# Shaping a minibinder against a flavin reductase-like protein

The surface this binder covers has three parts: a polar loop, a short helix displaying proline and alanine, and neighbouring strands with hydrophobic side chains. It belongs to a flavin reductase-like domain-containing protein from Streptomyces sp. CB02923. All structures and outcomes here are computed predictions, and none has been measured.

Target sequence: MAWRAPEVESPVFRKAVSTFCTGVTVVTAMSRETQPAEPDGEKPADGAPVGFTCQSFASLSLDPPLVSLAVSQNSRTWPHIAASGGFCVNVLDAGQHDLCRGFATGTAADRFAGVRWSPAPATGSPRIAGCLAWVDAELEAVHPGGDHLIVVGRVRAAHTSAEETAPLLFYRSTLYSNWFRTD

Starting binder, 68 residues: GKLTPKEIVEKLEKASPEEAIELLKEVKKQGQLEDNPKLINEIIAILFKISKENGEPFSEFIKVLFSN

In silico complex, binder last:
């Protein structure tokens, strides 16, 4: 009889990994999905801003300067970000929990409603106002990772806000606006 | 006949840039990318690799992939 090693059950796995506290980001780009109905009758539309909430952001390398993200293979947003060749990672402030939820659950048309942003210096990707930091990156590599893609970005510019405010945190599948400094 | 998503990915992984463009055109013509973000995302990863390995602009593949 064939023996197979047991695999961890999904709820057990999710519970365990959710105890690893992270920050929260919104990854943005300018979409390439301008869709003129026909070239003969329609002006090309400018690319619209797109983005999604991401808690899998990590520093990967200092030299060269690289970051990583894990993106669902089923993402309807990722194709447009990849097509642009670049993205901006916006590290969210504690006061930005509504922004976080909007990018996690909103439609593409609604996500940027009322959102203040400016273009990042290398990629033009949206830098969202009020964030703790932003990281402006060009697409460097995309690798398979099960039901996700491992995305590597080559960092071209980065900035940290001069105001030292609290981060938005994600822990046990819940957003937190509090942090406590240890002495 | 019509290739399965798995066959599309396998063929694309072995393709030259020119073969990739022709395969993309055929897959699109057959409507296989409509409402299929998983397949699109798999194709994008492979196209990016082809672009890097062959020095071809990634934007050329993207134009084909997102064209009408």
């Amino acid at each position: 009889m064939a023996w197979r090693a047991p695999e961890v059950e999904s709820p057990v796995f999710r519970k365990a990994v959710s105890t690893f506290c992270t920050g929260v980001t919104v990854v943005t780009a300018m979409s390439r999905e301008t869709q003129p109905a026909e070239p003969d009758g329609e002006k090309p539309a400018d690319g619209a801003p797109v983005g999604f909430t991401c808690q899998s952001f990590a520093s990967l390398s200092l030299d060269p300067p690289l970051v990583s993200l894990a993106v669902s293979q089923n993402s309807r947003t990722w194709p447009h970000i990849a097509a642009s060749g670049g993205f901006c990672v916006n590290v969210l402030d504690a006061g930005q929990h509504d922004l976080c939820r909007g990018f996690a659950t909103g439609t593409a048309a609604d996500r940027f409603a009322g959102v203040r942003w400016s273009p990042a210096p290398a990629t033009g990707s949206p830098r969202i106002a009020g964030c703790l930091a932003w990281v402006d990156a060009e697409l460097e590599a995309v690798h398979p990772g099960g039901d996700h893609l491992i995305v590597v970005g080559r960092v071209r510019a980065a900035h940290t806000s001069a105001e030292e405010t609290a981060p938005l945190l994600f822990y046990r599948s819940t957003l937190y606006s509090n942090w406590f400094r240890t002495d | 006949g019509k290739l399965t998503p798995k066959e599309i990915v396998e063929k694309l992984e072995k393709a030259s840039p020119e073969e990739a463009i022709e395969l993309l055109k055929e897959v699109k013509k057959q409507g296989q990318l409509e409402d299929n973000p998983k397949l699109i995302n798999e194709i994008i990863a492979i196209l990016f690799k082809i672009s890097k390995e062959n020095g071809e602009p990634f934007s050329e593949f993207i134009k084909v992939l997102f064209s009408n």

The binder's third helix runs across the target's loop (Gln73 to Arg76), helix (Trp78 to Ala83) and strands (Leu139 to Val142, and Leu149). Its fourth helix also rests on the target helix. Each variant is compared with its parent, the best design so far, and mutations always refer to the binder.

## 1. Ala45Pro

Ala45, midway along the binder's third helix, rests against target Val142. If Ala45Pro is introduced, binding is predicted to weaken. The variant has no reliable bound position. Proline lacks a backbone NH and can bend a helix, which this parent may accommodate poorly. Alanine stays.

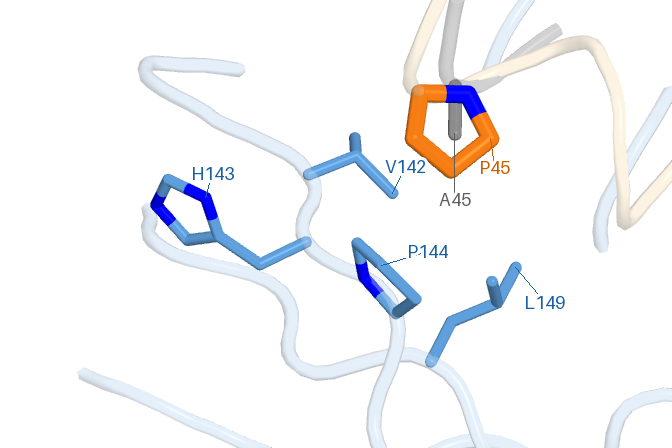
Ala45Pro, with the old side chain in gray, the new one in orange, and target Val142, His143, Pro144 and Leu149 in blue. Dashes in these pictures mark polar contacts in a single prediction; the discussion ignores those that don't recur across predictions.

## 2. Ile62Leu

Ile62, in the binder's fourth helix, contacts target Ala83. Ile62Leu gives what is predicted to be a far poorer binder than the parent, and is dropped. The binder's placement becomes uncertain. Since the two residues differ only in branching, this site probably senses shape as well as hydrophobicity.

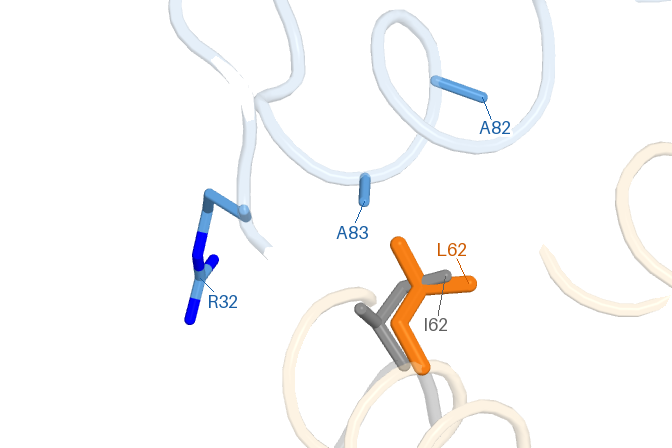
Ile62Leu beside target Arg32, Ala82 and Ala83.

## 3. Asp35Ser/Lys52Arg

Asp35, in a binder loop, forms a salt bridge with target Arg76, while Lys52 in the third helix grazes target Glu140. In the computational screen, Asp35Ser/Lys52Arg is predicted to weaken binding greatly, so the parent stands. No dependable complex emerges. Serine cannot supply the charge that pairs with arginine, a plausible cause, although the two mutations are not separated.

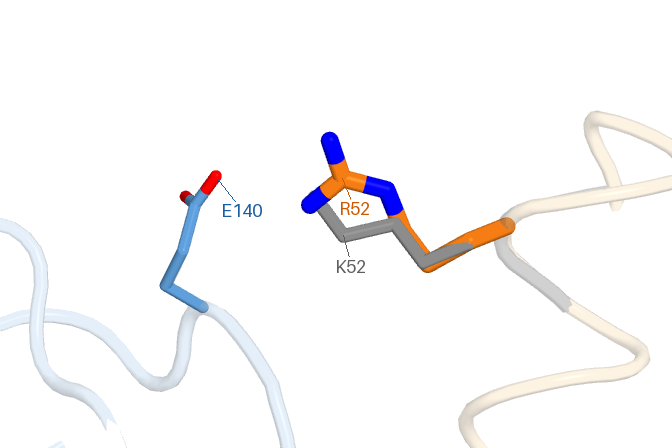
Lys52Arg near target Glu140, with the variant laid onto the parent's pose.

## 4. Glu56Val/Ser67Ala

Glu56 and Ser67 lie in binder loops, and neither has a lasting contact with the target. Under Glu56Val/Ser67Ala, predicted affinity goes up. The new residues make no lasting contact either, so the interface does not explain the gain. Both mutations pass into the new parent.

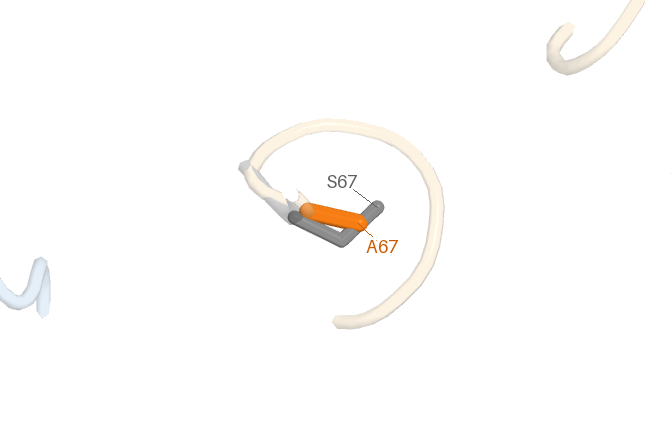
Ser67Ala, with no target residue close enough to draw.

## 5. Ala45Pro

The proline substitution returns in the updated parent, where Ala45 still lies against target Val142. With Ala45Pro, the binder is expected to hold the target far less avidly. Again it cannot be placed reliably, perhaps because the helix is distorted in this sequence context. Alanine is retained.

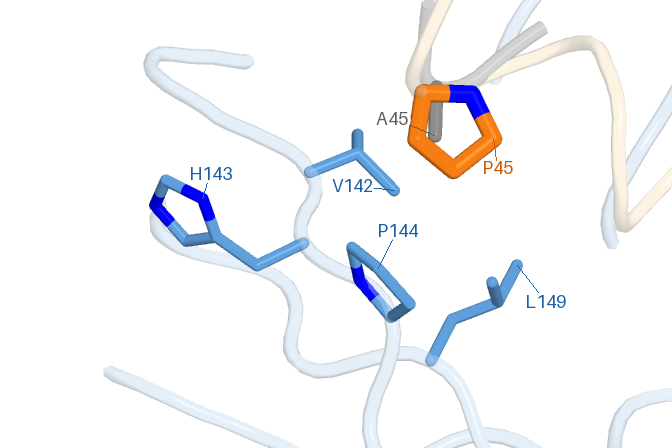
Ala45Pro facing target Val142, His143, Pro144 and Leu149.

## 6. Phe48Met/Phe66Ser

Binder Phe48, in the third helix, covers target Leu139, Glu140 and Ala141, and Phe66, in the fourth, covers target Pro79 and Ala83. If Phe48Met/Phe66Ser is introduced, modelled binding weakens sharply, and the pair is discarded. The docking is unresolved. Removing both rings probably thins the packing on two patches at once, but each mutation's share is unknown.

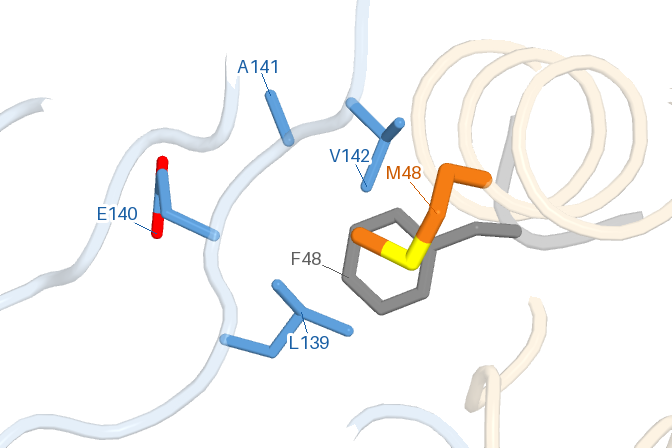
Phe48Met over target Leu139, Glu140, Ala141 and Val142.

## 7. Leu23Ile

Leu23 sits in the binder's second helix and does not consistently touch the target. Leu23Ile yields a binder predicted to be about on par with the parent, which is kept. Isoleucine also stays out of the interface, where a conservative swap presumably matters little.

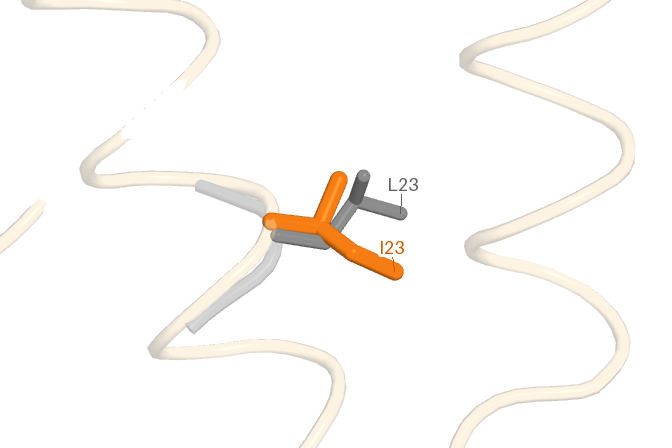
Leu23Ile, with no target residue within drawing range.

## 8. Ile40Leu/Lys52His

In the binder's third helix, Ile40 leans on target Pro79, and in this parent Lys52 forms a salt bridge with target Glu140. The screen predicts that Ile40Leu/Lys52His weakens binding. Leucine keeps the proline contact, whereas histidine, shorter and mostly neutral, loses the bridge. That loss is the likelier cause, though leucine may contribute. Neither is kept.

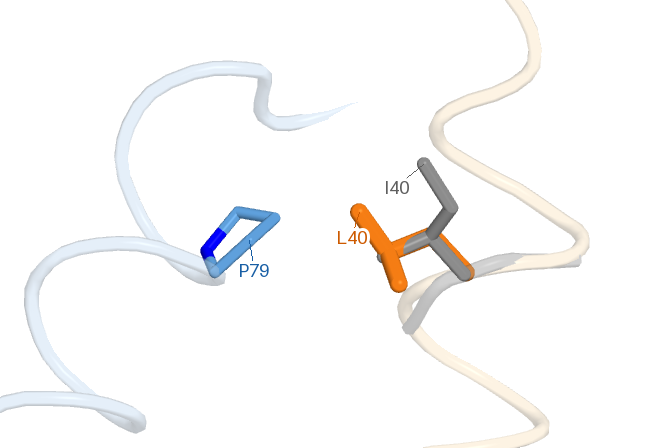
Ile40Leu against target Pro79.

## 9. Glu42Ala/Ile62Leu

Binder Glu42, in the third helix, brushes target Gln73, and Ile62 meets target Ala83. Under Glu42Ala/Ile62Leu, computed affinity falls steeply, and the parent remains. No trustworthy arrangement is found. Ile62Leu alone is similarly damaging in variant 2, so it may suffice to explain this result.

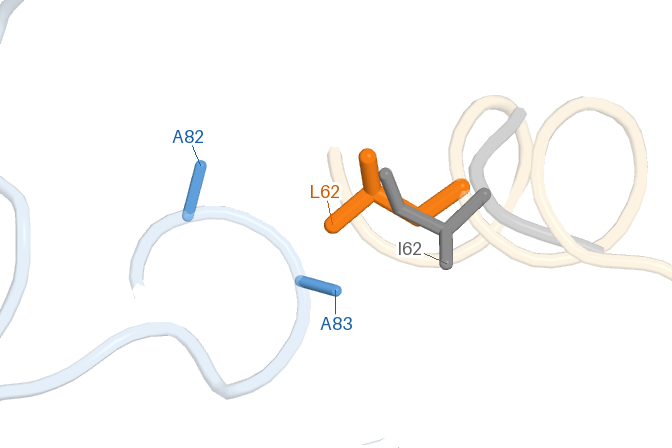
Ile62Leu next to target Ala82 and Ala83.

## 10. Ile44Val

From the binder's third helix, Ile44 spans target Pro79 and Ala82. With Ile44Val, the model suggests the binder may well bind less avidly. Valine, one carbon smaller, loses the proline and only skims the alanine. These small target side chains probably require the binder to supply the reach, and isoleucine stays.

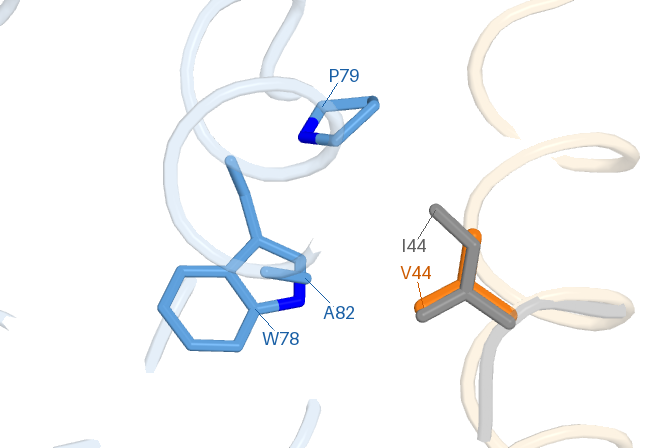
Ile44Val near target Trp78, Pro79 and Ala82.

## 11. Asp35Gln/Phe58Glu

Binder Asp35 pairs with target Arg76, and Phe58, in the fourth helix, lightly touches target Ala82. If Asp35Gln/Phe58Glu is introduced, binding is expected to weaken severely. The complex is too uncertain to read. One mutation removes a paired charge and the other puts a charge in a nonpolar setting, so either could be responsible. Both are dropped.

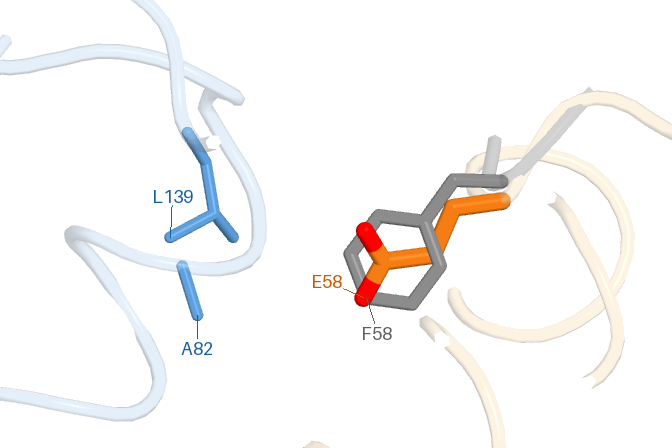
Phe58Glu near target Ala82 and Leu139, with the variant superimposed on the parent's pose.

## 12. Phe58Lys

Here binder Phe58, with its glancing contact on target Ala82, changes alone. Phe58Lys is predicted to make a much poorer binder than the parent, and is rejected. No bound position is well defined. So light a contact hardly explains the loss, and the ring may also support the packing of the binder's own helices.

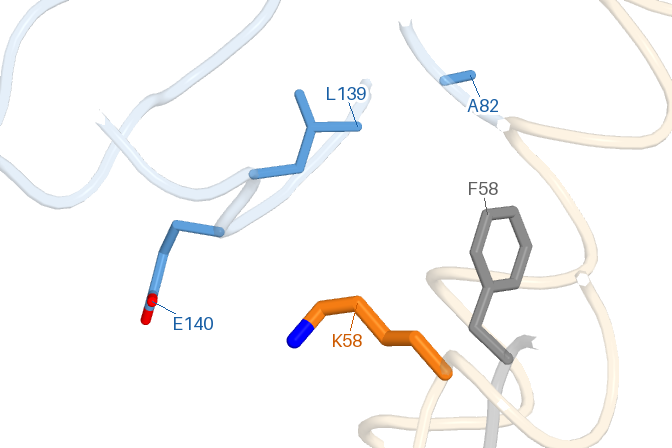
Phe58Lys beside target Ala82, Leu139 and Glu140.

## 13. Pro37Ala/Lys38Gln

At the start of the binder's third helix, Pro37 nestles against target Asn74 and Arg76, and Lys38 lies along target Gln73. In the screen, Pro37Ala/Lys38Gln is predicted to weaken binding. Glutamine preserves the Gln73 contact, but alanine reaches only Asn74, and the distant bridge from binder Lys52 to target Glu140 disappears. A looser fit on the loop may be the cause. The parent is unchanged.

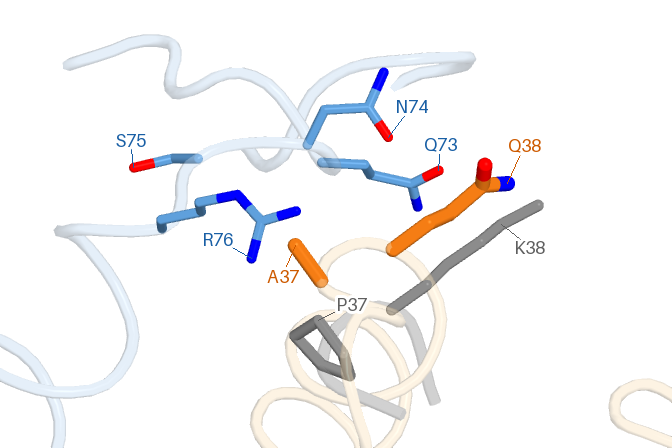
Pro37Ala/Lys38Gln along target Gln73, Asn74, Ser75 and Arg76.

## 14. Ile62Met

Binder Ile62, resting on target Ala83, now receives an unbranched side chain. Under Ile62Met, predicted affinity rises. Methionine keeps that contact, while binder Ile44 loses target Ala82 and binder Lys52 loses its bridge to target Glu140. The contacts do not account for the gain, though flexible methionine may fit where leucine cannot. This variant becomes the parent.

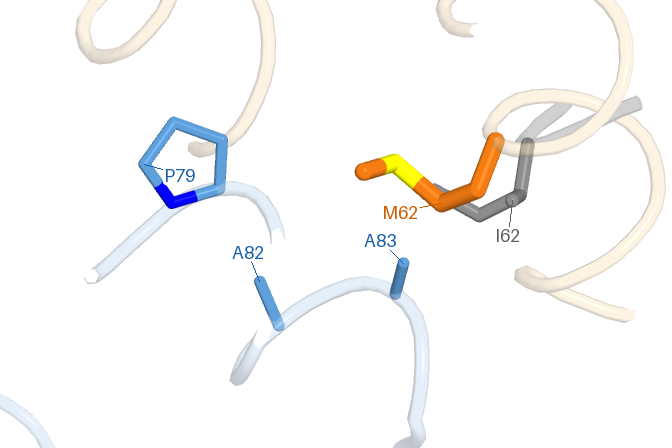
Ile62Met with target Pro79, Ala82 and Ala83.

## 15. Met62Ser/Phe66Tyr/Ala67Phe/Asn68Val

Binder Met62 contacts target Ala83, and Phe66 now covers target Pro79, His80 and Ala83. In the binder's tail, Ala67 grazes target Thr34 and Gln35, and Asn68 hydrogen-bonds to that glutamine. With these four mutations, the binder is predicted to bind far less avidly, and none is kept. Its placement is unreliable. Added polarity on the fourth helix or loss of the tail's amide could be responsible, but the effects cannot be separated.

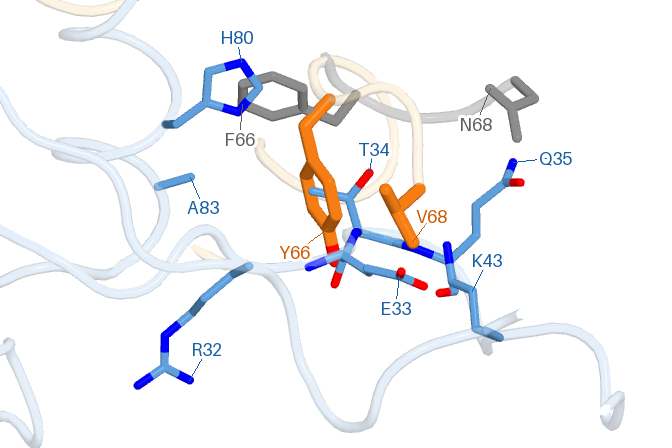
Phe66Tyr and Asn68Val laid onto the parent's pose, near target residues including Thr34, Gln35, His80 and Ala83.

## 16. Phe66Met

Binder Phe66, lying over target Pro79, His80 and Ala83, now changes by itself. If Phe66Met is introduced, binding is predicted to improve. Methionine retains Pro79 and His80 but gives up Ala83, and binder Ile44 regains target Ala82. A slimmer hydrophobic side chain may let both binder helices settle more comfortably. The mutation is carried forward.

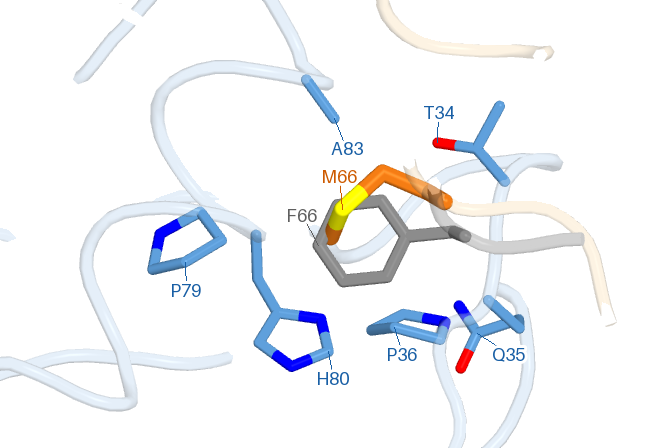
Phe66Met among target Thr34, Gln35, Pro36, Pro79, His80 and Ala83.

## 17. Lys2Pro/Glu42Gln/Ala45Pro/Ile50Lys

Binder Lys2, near the N terminus, and Ile50, in the third helix, make no persistent target contact. Glu42 skims target Gln73, and Ala45 touches target Val142. Together, the four mutations give a binder predicted to be better than the parent, and all are adopted.

Gln42 hydrogen-bonds to target Gln73, although binder Lys38 loses its contact there. Pro45 reaches target Val142, Pro144 and Leu149, while Pro2 and Lys50 remain off the interface. Proline alone is unfavorable at position 45 in variants 1 and 5, so its fit probably depends on the accompanying mutations or the methionines acquired since. No single mutation can take the credit.

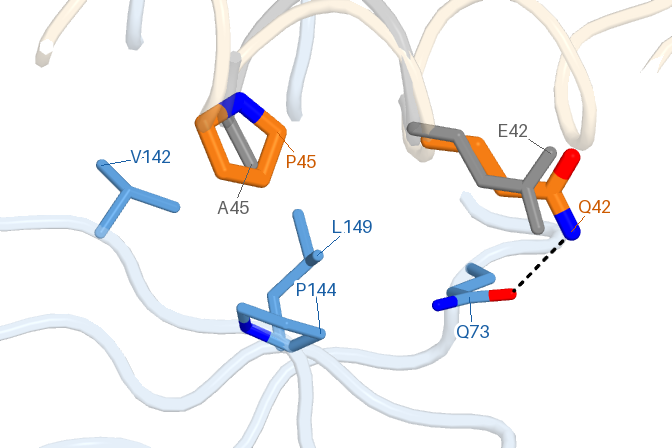
Ala45Pro and Glu42Gln with target Gln73, Val142, Pro144 and Leu149.

## 18. Pro37Gln/Gln42Lys

Binder Pro37 sits against target Asn74 and Arg76, and Gln42 hydrogen-bonds to target Gln73. Under Pro37Gln/Gln42Lys, modelled affinity drops sharply, so the parent stands. Both new residues touch the same partners, but the hydrogen bond is gone. That loss may matter, as may removing a rigid proline from the start of the helix.

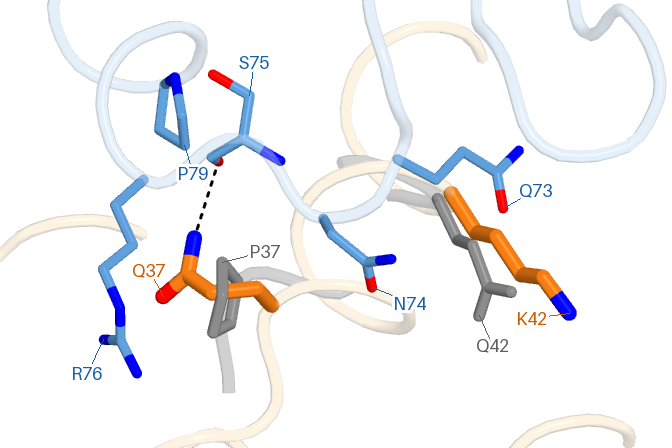
Pro37Gln/Gln42Lys beside target Gln73, Asn74, Ser75, Arg76 and Pro79.

## The final design and what the target wants

The best design is variant 17, predicted to bind far better than the start. It carries Lys2Pro/Glu42Gln/Ala45Pro/Ile50Lys/Glu56Val/Ile62Met/Phe66Met/Ser67Ala, and its interface is modelled with confidence.

Final sequence: GPLTPKEIVEKLEKASPEEAIELLKEVKKQGQLEDNPKLINQIIPILFKKSKENGVPFSEFMKVLMAN

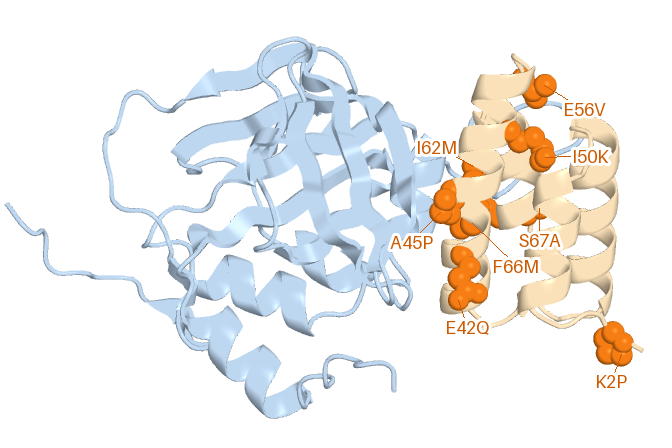
The final complex, with the target in pale blue, the binder in pale orange, and side chains that differ from the start as orange spheres.

At the target's loop, the predictions favor matched polar partners and a rigid helix start. Binder Asp35 pairs with target Arg76, Pro37 fits against target Asn74 and Arg76, and Gln42 hydrogen-bonds to target Gln73, though these positions change only in combinations. Binder Asn41, never mutated, hydrogen-bonds to the target backbone at Gln73 and Ser75.

At the target's helix, they favor hydrophobic binder residues with enough reach and a suitable shape: Ile40, Ile44, Phe58, and flexible methionines at 62 and 66. Over the strands, the favored design keeps aromatic Phe48 and a compact nonpolar residue at 45, with proline accepted only in the final combination.

The predictions argue against shortening Ile44, placing leucine at 62, putting a charge at 58, or adding Pro45 alone to the earlier designs. Less directly, they also disfavor removing Asp35 or Pro37 and making positions 62 and 66 polar.